Mutations in an antibody Fv directed at an archaeal PUA domain

The surface covered by the antibody combined exposed aromatic side chains, several lysines and loops with accessible backbone groups. It belonged to the PUA domain of archaeosine tRNA-ribosyltransferase from Methanogenium cariaci. All structures and changes in binding described here were computed, and none was measured.

Target sequence: MHALPAPAYRVVVTDEVAAFIREGKNTFAKHVIAADPAIRAGDEVLVVTGADDLLATGSAVLSGGEMLIFNYGVAVKVRQGR

Starting Fv: VH: EVQLVQSGPELKKPGASVKVSCKASGYISWGYLLNWVRQAPGQGLEWMGWIDIEDGDPTYADDFKGRFVFSLDTSVSTAYLQISSLKAEDTAVYYCERETIHNNWGQGTLVTVSS VL: DIQVTQSPSSLSASVGDRVTITCITSTDIGTRFNWYQQKPGKVPKLLISGSTYLRPGVPSRFSGSGSGTDFTLTISSLQPEDVATYYCLQNNGFLDTFGQGTKVEIK

Residues were numbered sequentially along each chain, without an antibody numbering scheme. In the starting model, heavy L33, heavy W50 and light F94 lay against target F28, with light F94 also reaching target V17 and F20. Heavy E54 paired with target K77, heavy D57 with target K25, and both heavy E99 and light D96 with target K30. Each variant was built on and compared with the current lead, initially this Fv.

(1) Light G93L underperformed the starting design in silico by a wide margin. The backbone of this CDR-L3 glycine had formed a hydrogen bond to target H31. The variant could not be placed reliably on the target, so no new contacts were available to explain the result. The loop may have needed glycine's small size or flexibility, and glycine was retained.

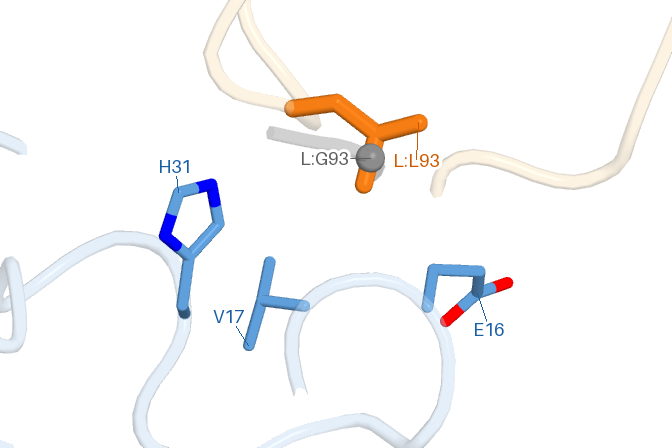
Light G93L beside target E16, V17 and H31, with the old side chain in gray, the new one in orange and target residues in blue. Throughout, dashed lines are the polar contacts of just the one model drawn; the discussion ignores those that don't recur across predictions.

(2) Light G30R was predicted to bind more tightly and became the current lead. The CDR-L1 glycine had made no lasting contact, whereas arginine rested against target I33, a strand residue. Arginine's long aliphatic stem can cover a hydrophobic side chain, and this apparently outweighed the loss of packing between light R32 and target T14 and of a hydrogen bond between light N91 and target H31.

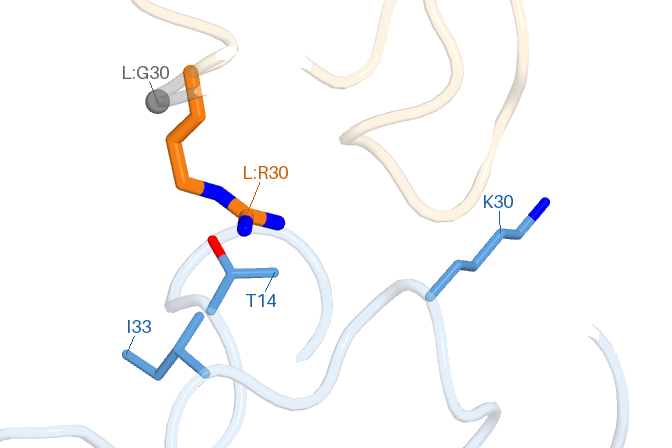
Light G30R with target T14, K30 and I33.

(3) Light G93L, now in the presence of light R30, was less likely to bind, by the model, and was discarded. Leucine lay against target E16, and its backbone bonded to target K30 in place of H31. Elsewhere, target K30 lost its salt bridge to heavy E99 and its packing with heavy W50. The added bulk probably disturbed the surroundings of this lysine at a cost that the new contacts did not repay.

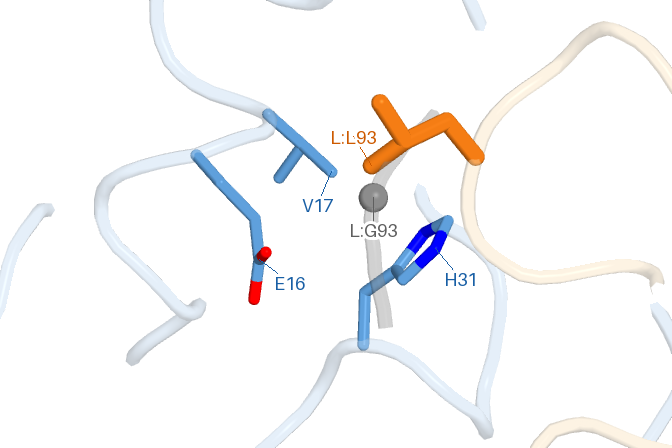
Light G93L with target E16, V17 and H31.

(4) Heavy I101P outperformed the current lead in silico and was carried forward. Both isoleucine and proline at this CDR-H3 position contacted target Y72, but with proline, heavy E99 also settled against that tyrosine. Proline packs well on aromatic rings and restricts the backbone, so it may have held the loop in a suitable shape.

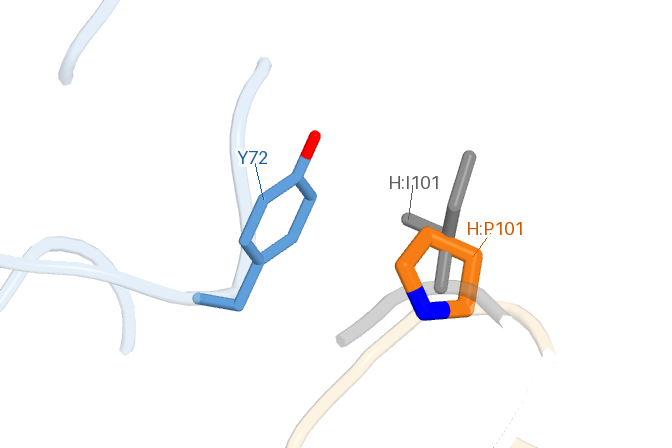
Heavy I101P beside target Y72.

(5) Heavy G31D/Y32G with light G93L was predicted to bind more weakly and was not kept. The Fv shifted on the target. In CDR-H1, heavy D31 formed a salt bridge with target K77 but lacked glycine's backbone hydrogen bond to target V74, while removal of the heavy Y32 ring ended its packing on target Y72. Light L93 contacted target E16 and kept the backbone bond to H31. The separate effects of the mutations could not be resolved from this variant.

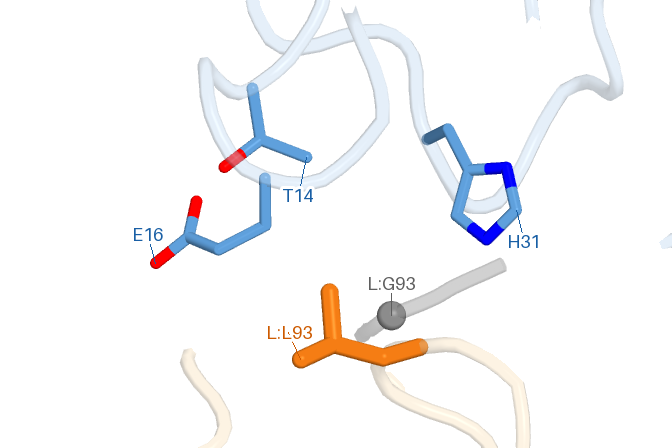
Light G93L, one mutation of this variant, with target T14, E16 and H31.

(6) Heavy G31D with light R32K/L89M was more likely to bind, by the model, and became the current lead. In a shifted pose, heavy D31 kept the backbone bond to target V74, packed against that residue and paired with target K77. In CDR-L1, light R32 had bonded to the backbone of target K30; lysine instead bonded to the backbones of target A29, V32, M67, L68 and F70 and lay against K30 and N71. Its compact ammonium group plausibly fitted this cluster of carbonyl oxygens better than a broad, flat guanidinium. Light position 89 made no persistent target contact with either side chain. Light N34 gained a hydrogen bond to target N71, while heavy W50 and D52 lost their packing on target F28. No single mutation could be credited with the gain.

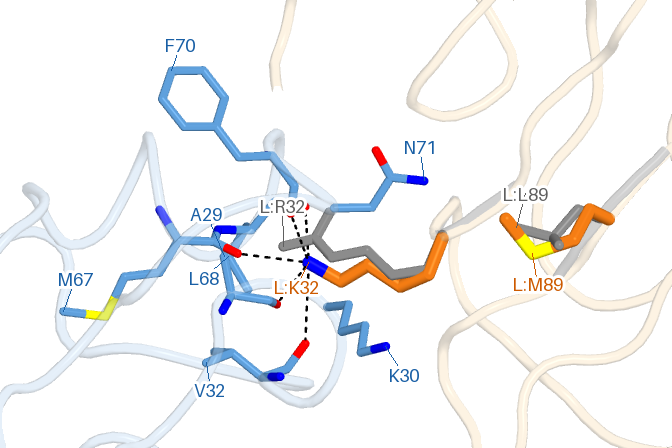
Light R32K/L89M with target A29, K30, V32, M67, L68, F70 and N71, the previous binder being superimposed on the new pose.

(7) Light N92S weakened predicted binding and was dropped. The CDR-L3 asparagine had formed a hydrogen bond to the backbone of target K30, whereas serine only grazed that residue and target T14, E16 and H31. Light F94 also lost its packing on target E16. Serine was probably too short to preserve the bond.

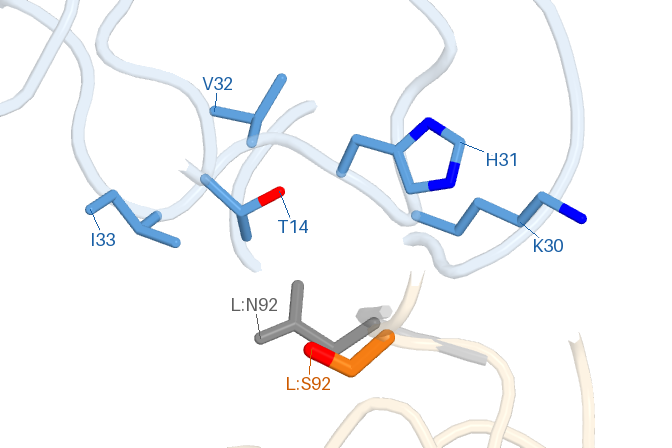
Light N92S with target T14, K30, H31, V32 and I33.

(8) Light F33N/N91H/F94L was far less likely to bind, by the model, and the current lead stood. Light N91 had bonded to both the backbone and side chain of target N71, but histidine engaged only target K30. Light L94 still covered target V17 and F20 but no longer contacted E16. Light F33 had hardly touched the target, so any effect of its replacement was probably on the fold of CDR-L1. Light K32 also lost its bonds to target A29 and M67, and heavy D31 its salt bridge to target K77. A new salt bridge from light R30 to target E16 evidently did not compensate, and the loss could not be assigned to one mutation.

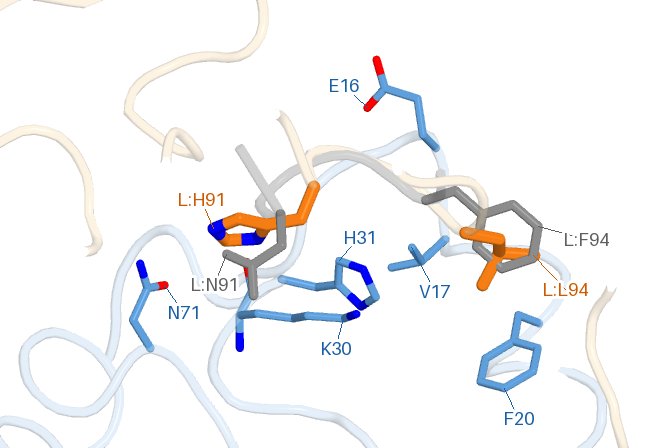
Light N91H/F94L with target E16, V17, F20, K30, H31 and N71.

(9) Heavy T100P underperformed in silico, and threonine was retained. Proline packed against target Y72, which threonine had only brushed, but the adjacent heavy E99 lost its packing and salt bridge with target K30. A further proline in CDR-H3 may have redirected the glutamate, which now bonded to the backbone of target G73.

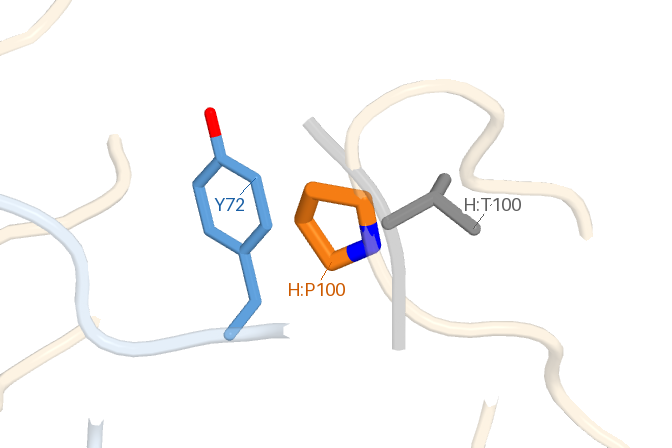
Heavy T100P beside target Y72.

(10) Heavy T59S/T100I with light G50A was predicted to bind much more weakly and was discarded. Heavy position 59 and light position 50 remained in marginal contact with the target. Heavy I100 packed against target Y72, while heavy E99 lost its packing on target K30 and heavy D31 its salt bridge to target K77. As with proline, a closer contact at heavy position 100 accompanied losses elsewhere, although the other mutations may have contributed here.

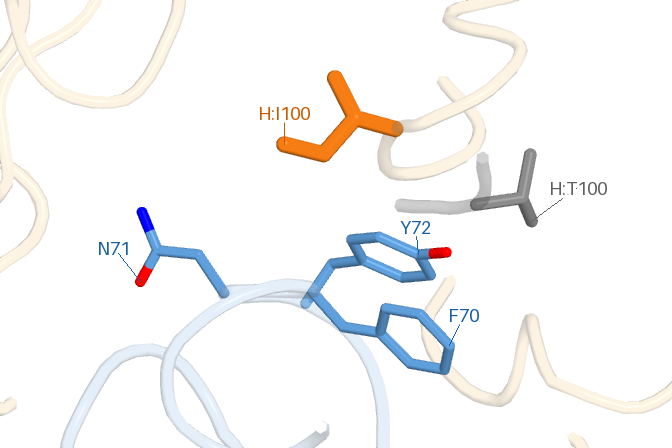
Heavy T100I with target F70, N71 and Y72.

(11) Heavy Y32G alone greatly underperformed the current lead in silico and was not adopted. The tyrosine had rested on target G73, and glycine made only a glancing contact with target V74. The neighboring heavy D31 lost its backbone bond and packing with target V74 as well as its salt bridge to K77. That backbone bond had also been absent in variant 5, suggesting that the tyrosine helped to position CDR-H1.

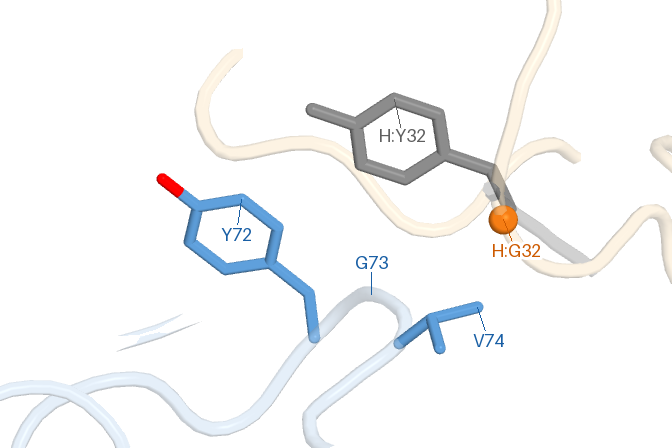
Heavy Y32G with target Y72, G73 and V74.

(12) Light S49V made binding less likely, by the model, and serine was kept. This framework residue lay at the fringe of target N71, and valine only skimmed N71 and Y72. Heavy W50 lost its packing on target K30, but the local contacts offered no clear explanation.

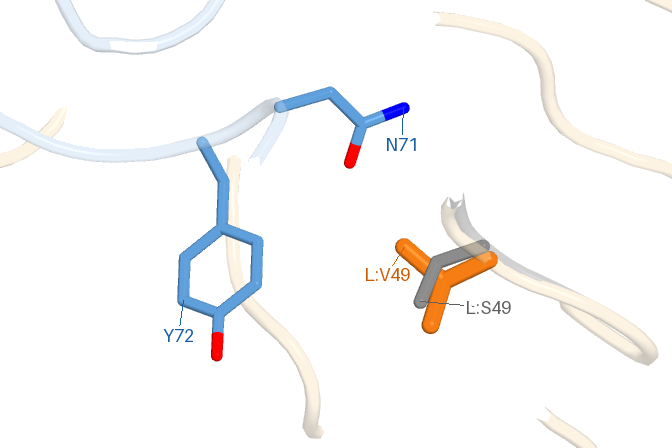
Light S49V near target N71 and Y72.

(13) Light D96Q caused a large fall in predicted binding and was rejected. The CDR-L3 aspartate had formed a salt bridge with target K30, which the neutral glutamine scarcely contacted. The pose shifted, restoring contacts of heavy W50 and D52 with target F28 but separating heavy D31 from target K77. The negative charge appeared to be important for anchoring the Fv on target K30.

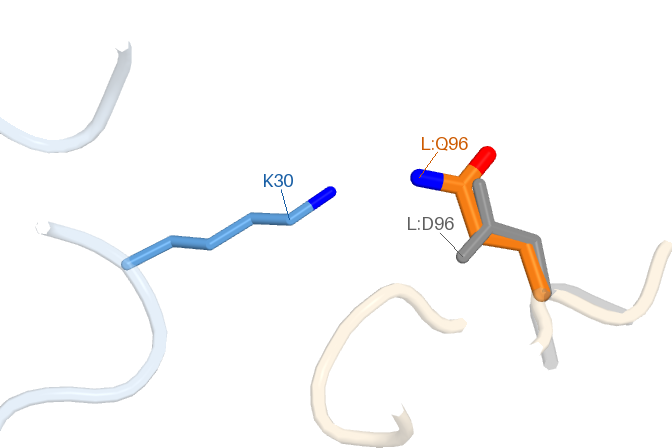
Light D96Q beside target K30, with the previous binder superimposed on the new pose.

(14) Light S49Y was much less likely to bind, by the model, and was also rejected. Despite its size, tyrosine made no more than serine's marginal contact with target N71. Heavy D31 lost its packing on target V74 and its salt bridge to K77, and heavy E99 its packing on target K30. Together with the valine result, this suggested that larger residues here disturbed the interface indirectly.

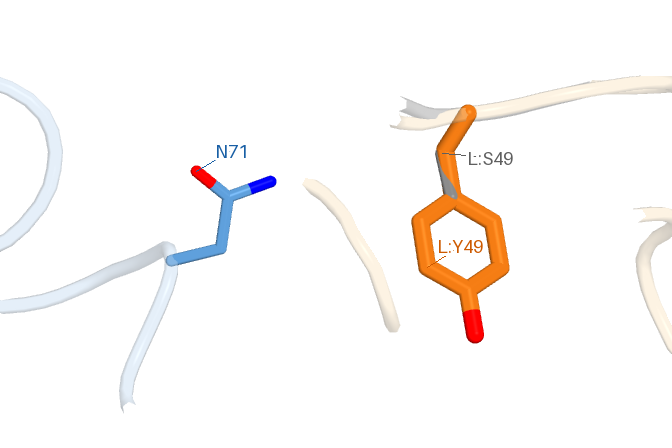
Light S49Y near target N71, with the previous binder superimposed on the new pose.

(15) Light Y53L performed about as well as the current lead in silico and did not replace it. The CDR-L2 tyrosine had packed against target I69, which leucine hardly reached. This contact therefore seemed to contribute little.

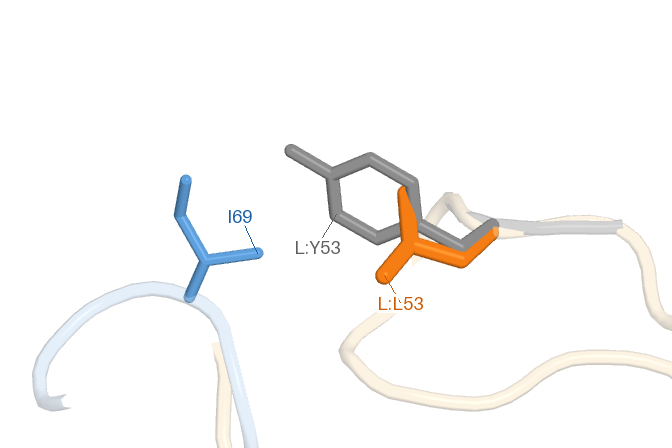
Light Y53L beside target I69.

The best design overall was variant 6, which carried heavy G31D/I101P and light G30R/R32K/L89M. It was predicted to bind much more tightly than the starting Fv, and its interface was modelled with confidence.

Final Fv: VH: EVQLVQSGPELKKPGASVKVSCKASGYISWDYLLNWVRQAPGQGLEWMGWIDIEDGDPTYADDFKGRFVFSLDTSVSTAYLQISSLKAEDTAVYYCERETPHNNWGQGTLVTVSS VL: DIQVTQSPSSLSASVGDRVTITCITSTDIRTKFNWYQQKPGKVPKLLISGSTYLRPGVPSRFSGSGSGTDFTLTISSLQPEDVATYYCMQNNGFLDTFGQGTKVEIK

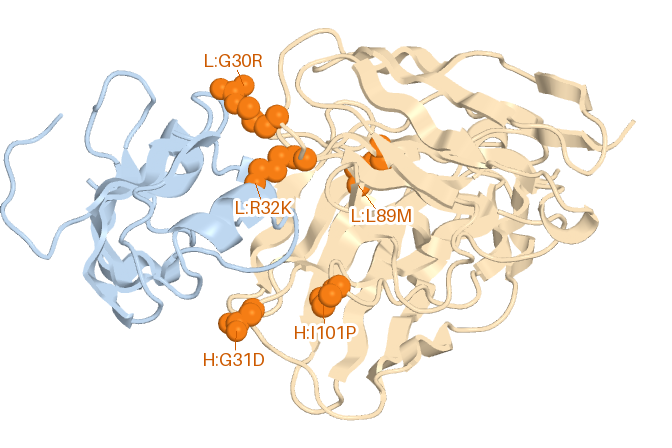
The final complex, with the target in pale blue, the binder in pale orange and side chains that differ from the start as orange spheres.

The predictions favored a binder that met the target's lysines with acidic side chains: light D96 and heavy E99 at target K30, heavy D31 and E54 at target K77, and heavy D57 at target K25. Of these, only light D96 was tested alone. They also favored polar groups able to reach exposed target backbone, namely asparagine at light 92 and, on the evidence of combined mutations, lysine at light 32 and asparagine at light 91.

The preferred packing came from a long arginine at light 30 against target I33, proline at heavy 101 against target Y72 and tyrosine at heavy 32 against target G73. Hydrophobic heavy L33, heavy W50 and light F94 covered the patch formed by target V17, F20 and F28. The predictions disfavored neutralizing light D96, shortening light N92, removing the heavy Y32 ring, replacing light G93 with leucine and enlarging light S49. Added hydrophobic contact, as at heavy 100, was not favored when it came with a looser hold on target K30.